# A minibinder against a YkgJ family cysteine cluster protein

A phenylalanine sits among acidic residues on one helix of this YkgJ family cysteine cluster protein from Planktothrix. Together with nearby tyrosines and a cysteine, it offers a binder a hydrophobic patch with a negatively charged rim. All structures and outcomes here were computed, and none has been tested in the laboratory.

The target sequence: MTTWLCIKQCGACCHLDPSERPELDQYLAPKDLQLYLSLVGEDGWCINFDSETKECKIYDQRPRFCRVESDIFQELYGIEASELNDFAIDCCQQQIEGVYGDSSPEIERFNQAVGYES

The starting minibinder, 73 residues long: NKEEKEIIKEILKELYKIFYKAFLKGEYNLMEWINAYIEYKKRLKSPEAFVELLREMRKLRHKVKKEVKKELQ

The binder's second helix covered the patch, formed by the target's F87, Y27, Y77 and C91. Its third helix followed the target's acidic E83, D86, D90 and E97. Each variant was compared with the parent sequence, meaning the best design up to that point. All substitutions are in the binder.

## The loop and second helix

N29Q lengthened a loop residue that only grazed the target's E20 and P22. Predicted binding was essentially unchanged, and the parent stayed. The glutamine rested against both residues, but binder R58 lost touch with target Q93.

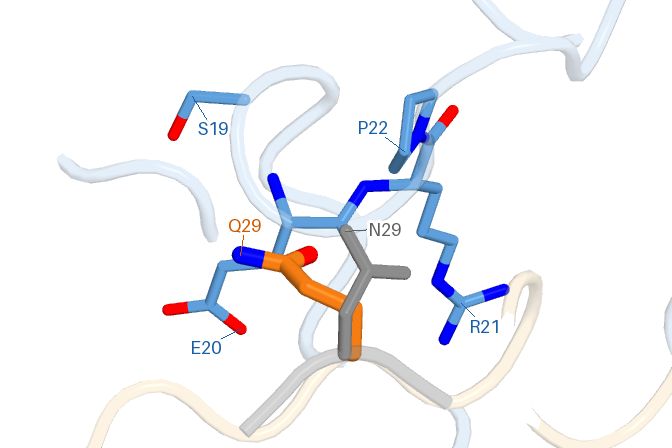
N29Q near target E20 and P22, with the old side chain gray, the new one orange and target residues blue. Throughout, dashed lines are the polar contacts of just the one model drawn; a bond that most other predictions lack is treated as absent in the text.

M31F, N35W, I38W and P47T came together. M31 had lain against the target's R21 and Y27, N35 had hydrogen-bonded to E23 and Y27, I38 had touched Y27 and Y77, and P47 had met E83. The variant ranked lower. F31 added target L24 and L28, and T47 added S82, but W35 made neither hydrogen bond and W38 traded Y27 for G78. The extra bulk may have been a poor exchange, though no single substitution can be blamed.

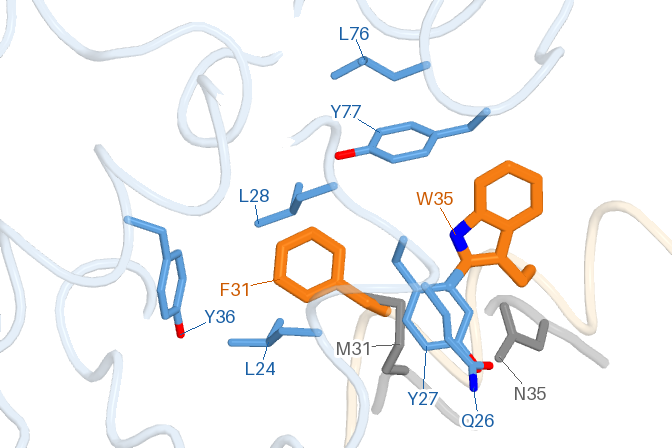
M31F and N35W beside target L24, Y27 and L28.

## Along the acidic rim

R58I replaced a third-helix arginine that formed a salt bridge with target D86 and touched Q93 and Y116. It scored level with the parent and was not kept. The isoleucine lay against D90 and Y116, so nonpolar contact may have offset the lost charge pair.

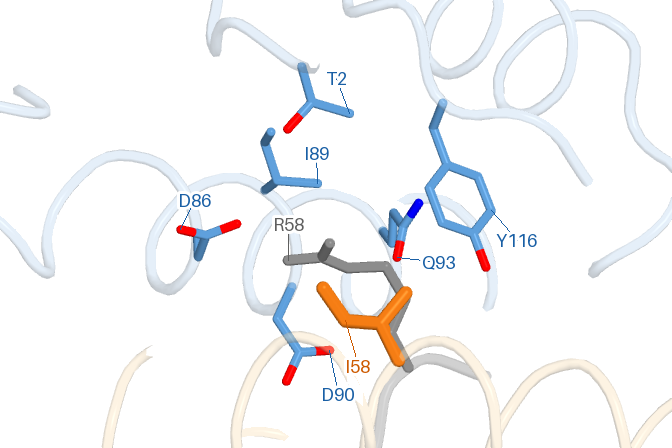
R58I with target D86, D90, Q93 and Y116.

One turn earlier, L54R altered a leucine resting on the target's D86 and F87. Predicted binding was far weaker, with no reliable placement of the binder. Despite the acids nearby, covering F87 probably called for a nonpolar side chain.

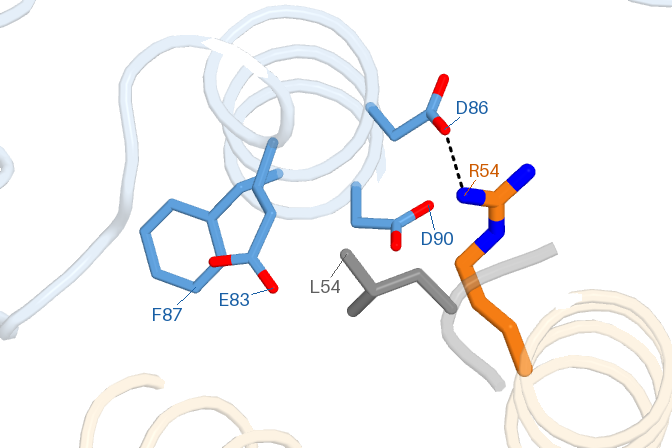
L54R near target D86 and F87.

K41Y changed the second-helix lysine that paired with target E83. This variant ranked far lower, and its docking was uncertain. Tyrosine cannot supply the positive charge, and its rigid ring may also have been hard to accommodate.

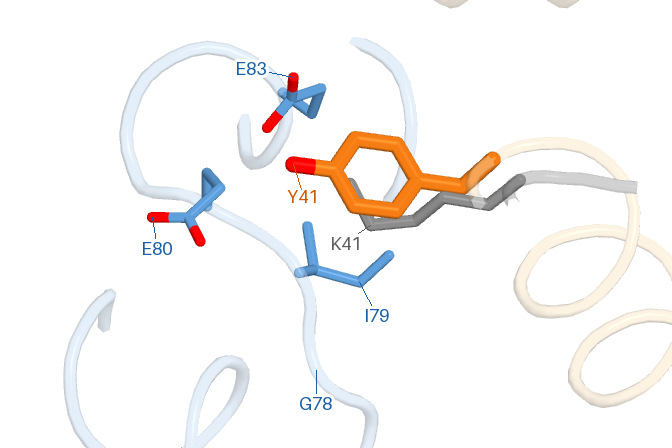
K41Y beside target I79, E80 and E83.

P47R exchanged the proline that met target E83 at the start of the third helix. It scored below the parent. The arginine formed salt bridges with E80 and E83 and a hydrogen bond to S82, yet binder Y37 lost its hydrogen bonds to target D90 and Q94. The gain at the edge seemed to have disturbed the center.

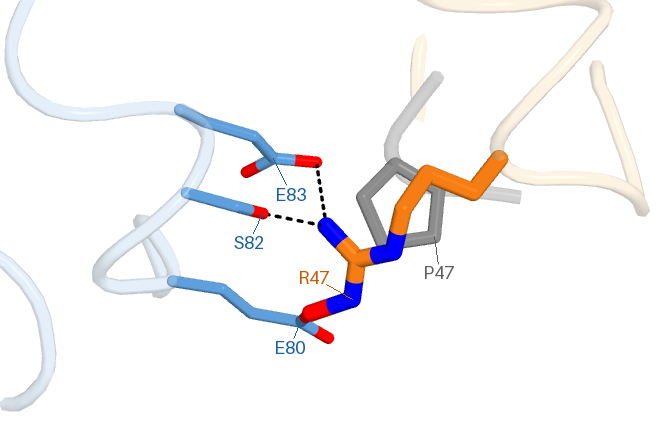
P47R with target E80, S82 and E83.

## Around the hydrophobic patch

Y28M replaced a loop tyrosine that hydrogen-bonded to the side chain and backbone of target Q94 and touched G98. Predicted binding was stronger, and this became the parent sequence. The methionine only brushed Q94, and binder Y37 lost its own hydrogen bond to that residue, so the contacts did not explain the gain.

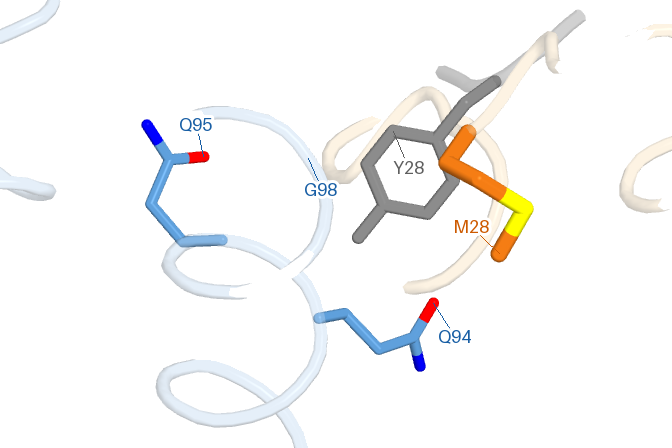
Y28M near target Q94, Q95 and G98.

W33L, I38L, P47S and F50Y were tried as a group. W33 had touched the target's Q94, I38 had met Y27 and Y77, P47 had rested on E83, and F50 had contacted I79, E83 and F87. The combination ranked higher, and all four were carried forward.

L33 kept Q94, while L38 extended its reach to I79 and F87, the residues that Y50 gave up. S47 hydrogen-bonded to E83, and the backbone of binder M28 gained a hydrogen bond to Q94. Better filling of the patch and a new polar contact were plausible reasons, but the credit belonged to the group.

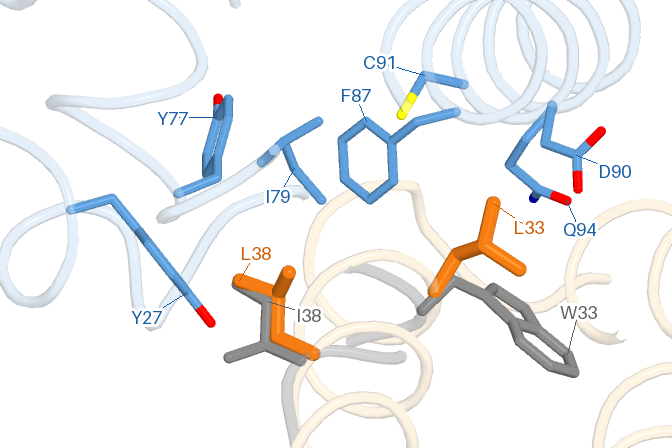
I38L and W33L with target Y27, Y77, I79, F87 and Q94.

Another group comprised L33M, I34V, S47F and R61I. L33 had touched target Q94, and I34 had nestled among Y27, Y77, F87 and C91. S47 had hydrogen-bonded to E83, while R61 had bonded to Q93 and Q94 and paired with E97. The variant scored far below the parent and had no dependable binding position. It shrank a central side chain and removed polar groups at once, so the cause could not be singled out.

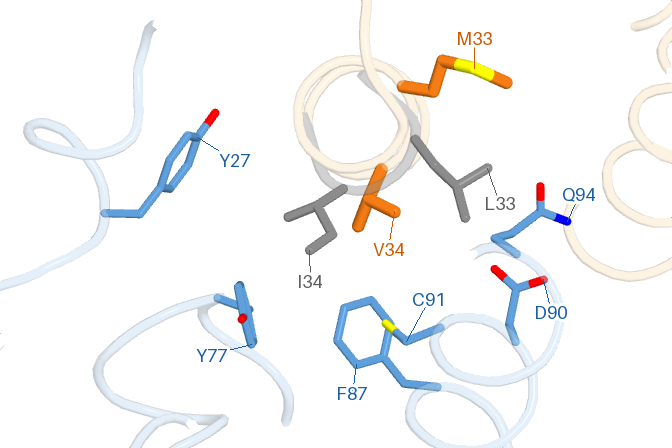
I34V and L33M near target Y27, F87, C91 and Q94.

L30M swapped the leucine lying against the target's C91 and Q94 at the start of the second helix. It was expected to hurt binding badly. Methionine kept C91 and shifted from Q94 to Q95, while binder R58 lost a hydrogen bond to the backbone of target D86. Leucine's branched shape may have seated the binder better, though these small changes hardly accounted for so large a drop.

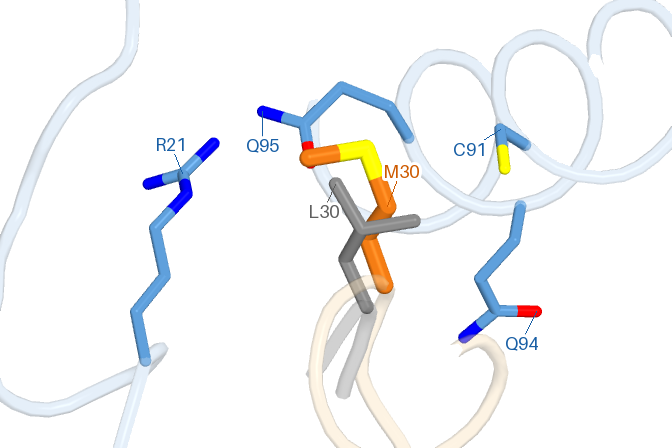
L30M with target C91, Q94 and Q95.

## The third helix and its neighbors

R58D reversed a charge. In this parent, R58 formed salt bridges with target D86 and D90, hydrogen-bonded to the D86 backbone and touched I89, Q93 and Y116. The variant ranked far lower, and the binder could not be placed with confidence. An aspartate would probably be repelled by those acids, a penalty the earlier isoleucine had not faced.

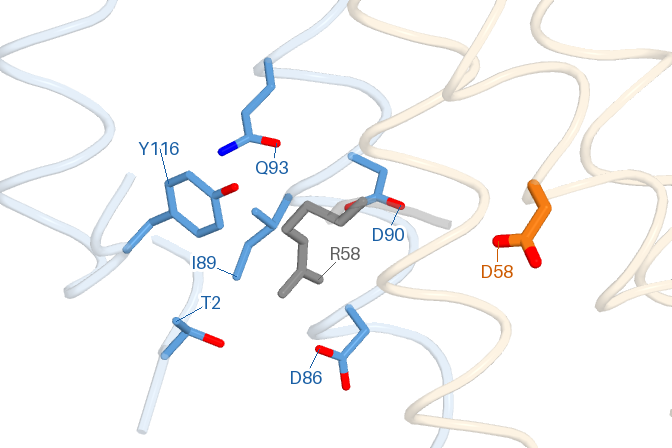
R58D overlaid on the parent's pose, near target D86, D90 and Y116.

L30H, L54I, R58N and R61Q were combined. The leucines had covered the target's C91 and Q94 (L30) and D86 and F87 (L54), while the arginines had paired with D86 and D90 (R58) and E97 (R61). Predicted binding was much weaker, and no trustworthy complex emerged. Lost positive charge and altered hydrophobic packing could each have contributed.

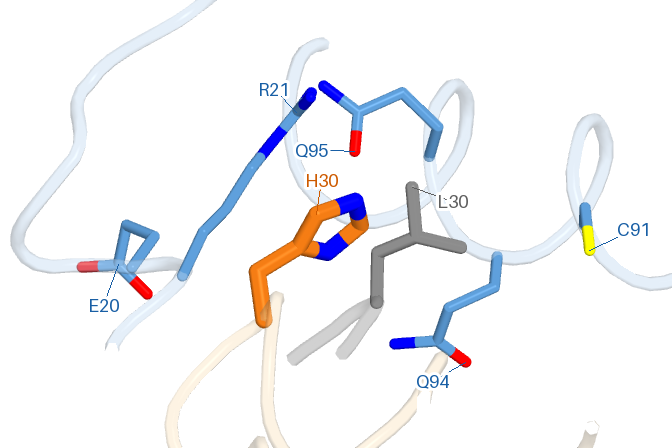
L30H overlaid on the parent's pose, beside target C91, Q94 and Q95.

On the neighboring helix, L38M changed the leucine spanning target Y27, Y77, I79 and F87. It scored far below the parent. Methionine kept the tyrosines but let go of I79 and F87, and contacts gained elsewhere, including binder Y50 with target I79, did not compensate. Leucine apparently fitted this hollow better.

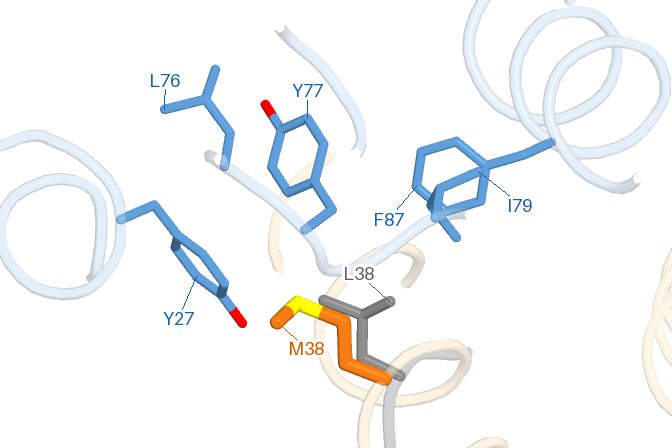
L38M among target Y27, Y77, I79 and F87.

S47N enlarged the serine that hydrogen-bonded to target E83. The variant ranked much lower, with its position on the target unresolved. Asparagine can donate hydrogen bonds too, so size or geometry may have mattered more than polarity, consistent with arginine's earlier result here.

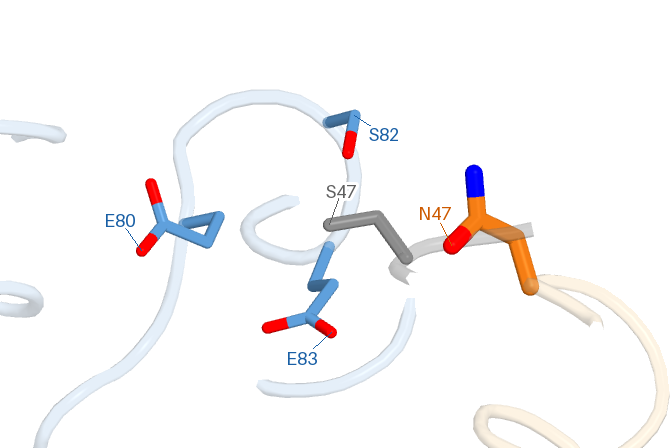
S47N near target E80, S82 and E83.

R58W put an aromatic ring in place of the arginine bridging target D86 and D90. This was expected to hurt severely, and the docking was unreliable. Isoleucine had been tolerated in the starting design, so lost charge may not have been the whole story. Tryptophan was perhaps too bulky, or the arginine mattered more in this parent.

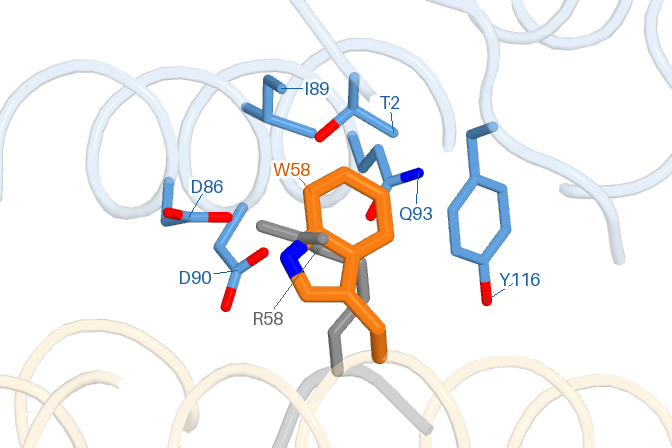
R58W overlaid on the parent's pose, with target D86, I89, D90 and Y116.

L54H revisited the leucine over the target's D86 and F87. Predicted binding was far weaker, without a convincing binding mode. Like arginine, histidine brought polar atoms to a place that seemed to need a hydrophobic cover.

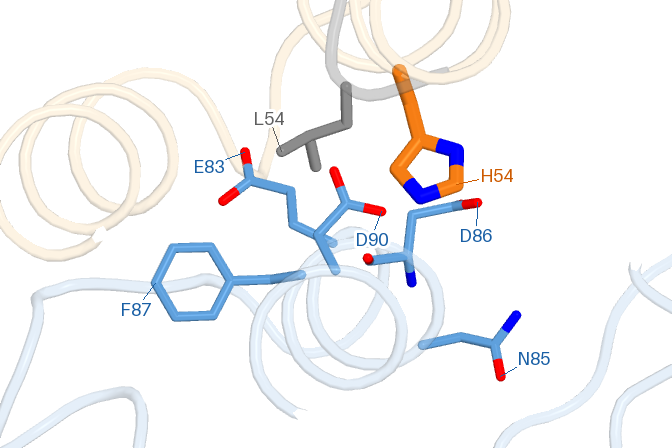
L54H overlaid on the parent's pose, beside target D86 and F87.

## The margins of the interface and beyond

E32T changed a second-helix glutamate with no consistent target contact. The variant scored above the parent and replaced it. Threonine made no lasting contact either, but binder N29 and M31 now met target P22, and binder L33 reached target D90. Removing a negative charge near an acidic target may have helped, as may a small shift in the helix.

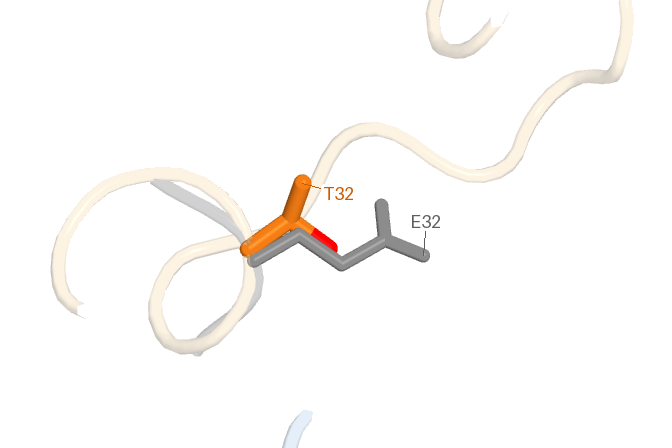
E32T, with no target residue close enough to be drawn.

R55K shortened a third-helix arginine that formed a salt bridge with target D86. Predicted binding was stronger, and the substitution was kept. Lysine still touched D86 but made no salt bridge. Binder L33 also lost its contact with target D90, and binder H62 its hydrogen bond to target Q93, leaving the improvement unexplained.

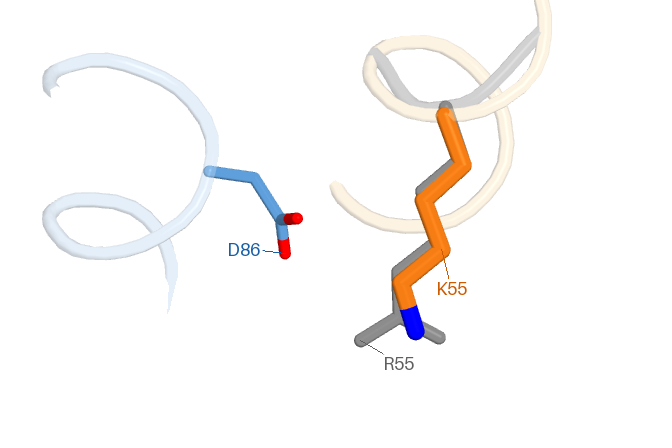
R55K beside target D86.

K17P put proline into the first helix, where the lysine had no regular contact with the target. It ranked higher and was adopted. Proline also stayed off the target, while binder R61 gained contact with target D90 and H62 regained its bond to Q93. Proline tends to bend or break helices, so it may have acted indirectly through the binder's shape.

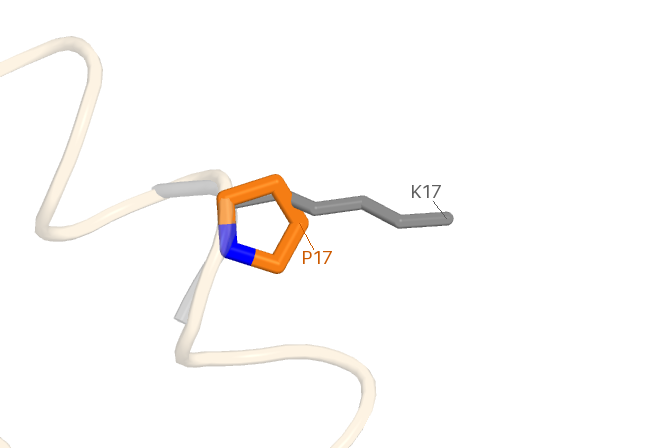
K17P, with no target residue near enough to be shown.

## What the target wants

That variant was the best overall, carrying K17P, Y28M, E32T, W33L, I38L, P47S, F50Y and R55K. It ranked far above the starting design, and its interface was predicted with confidence.

The final sequence: NKEEKEIIKEILKELYPIFYKAFLKGEMNLMTLINAYLEYKKRLKSSEAYVELLKEMRKLRHKVKKEVKKELQ

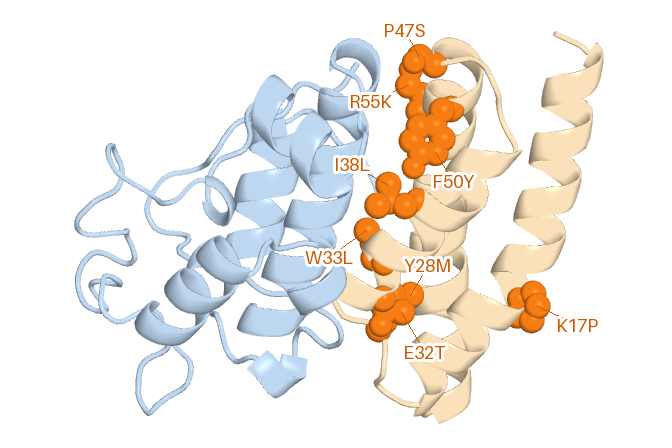
The final complex, with the target pale blue, the binder pale orange and side chains that differ from the start as orange spheres.

The predictions favored medium-sized, branched hydrophobic side chains at the center: binder L30 on target C91, I34 and L38 in the patch around Y27, Y77 and F87, and L54 over F87. Binder N35 and Y37 flanked these with hydrogen bonds, the former to target E23 and Y27 and the latter to D90, although neither was varied alone.

Along the rim, the predictions favored keeping positive partners for the target's acids, with binder K41 at E83 and R58 at D86 and D90. Binder R61, K65 and K69 continued that pattern toward target D102, though their individual value was untested. A small hydrogen-bond donor, serine, suited binder position 47.

The substitutions to avoid, on this computed evidence, were polar residues at binder position 54, methionine at 30 or 38, tyrosine at 41, arginine or asparagine at 47, and aspartate or tryptophan at 58. More polar contacts did not guarantee stronger predicted binding: the favored design gave up side-chain hydrogen bonds at position 28 and a salt bridge at 55.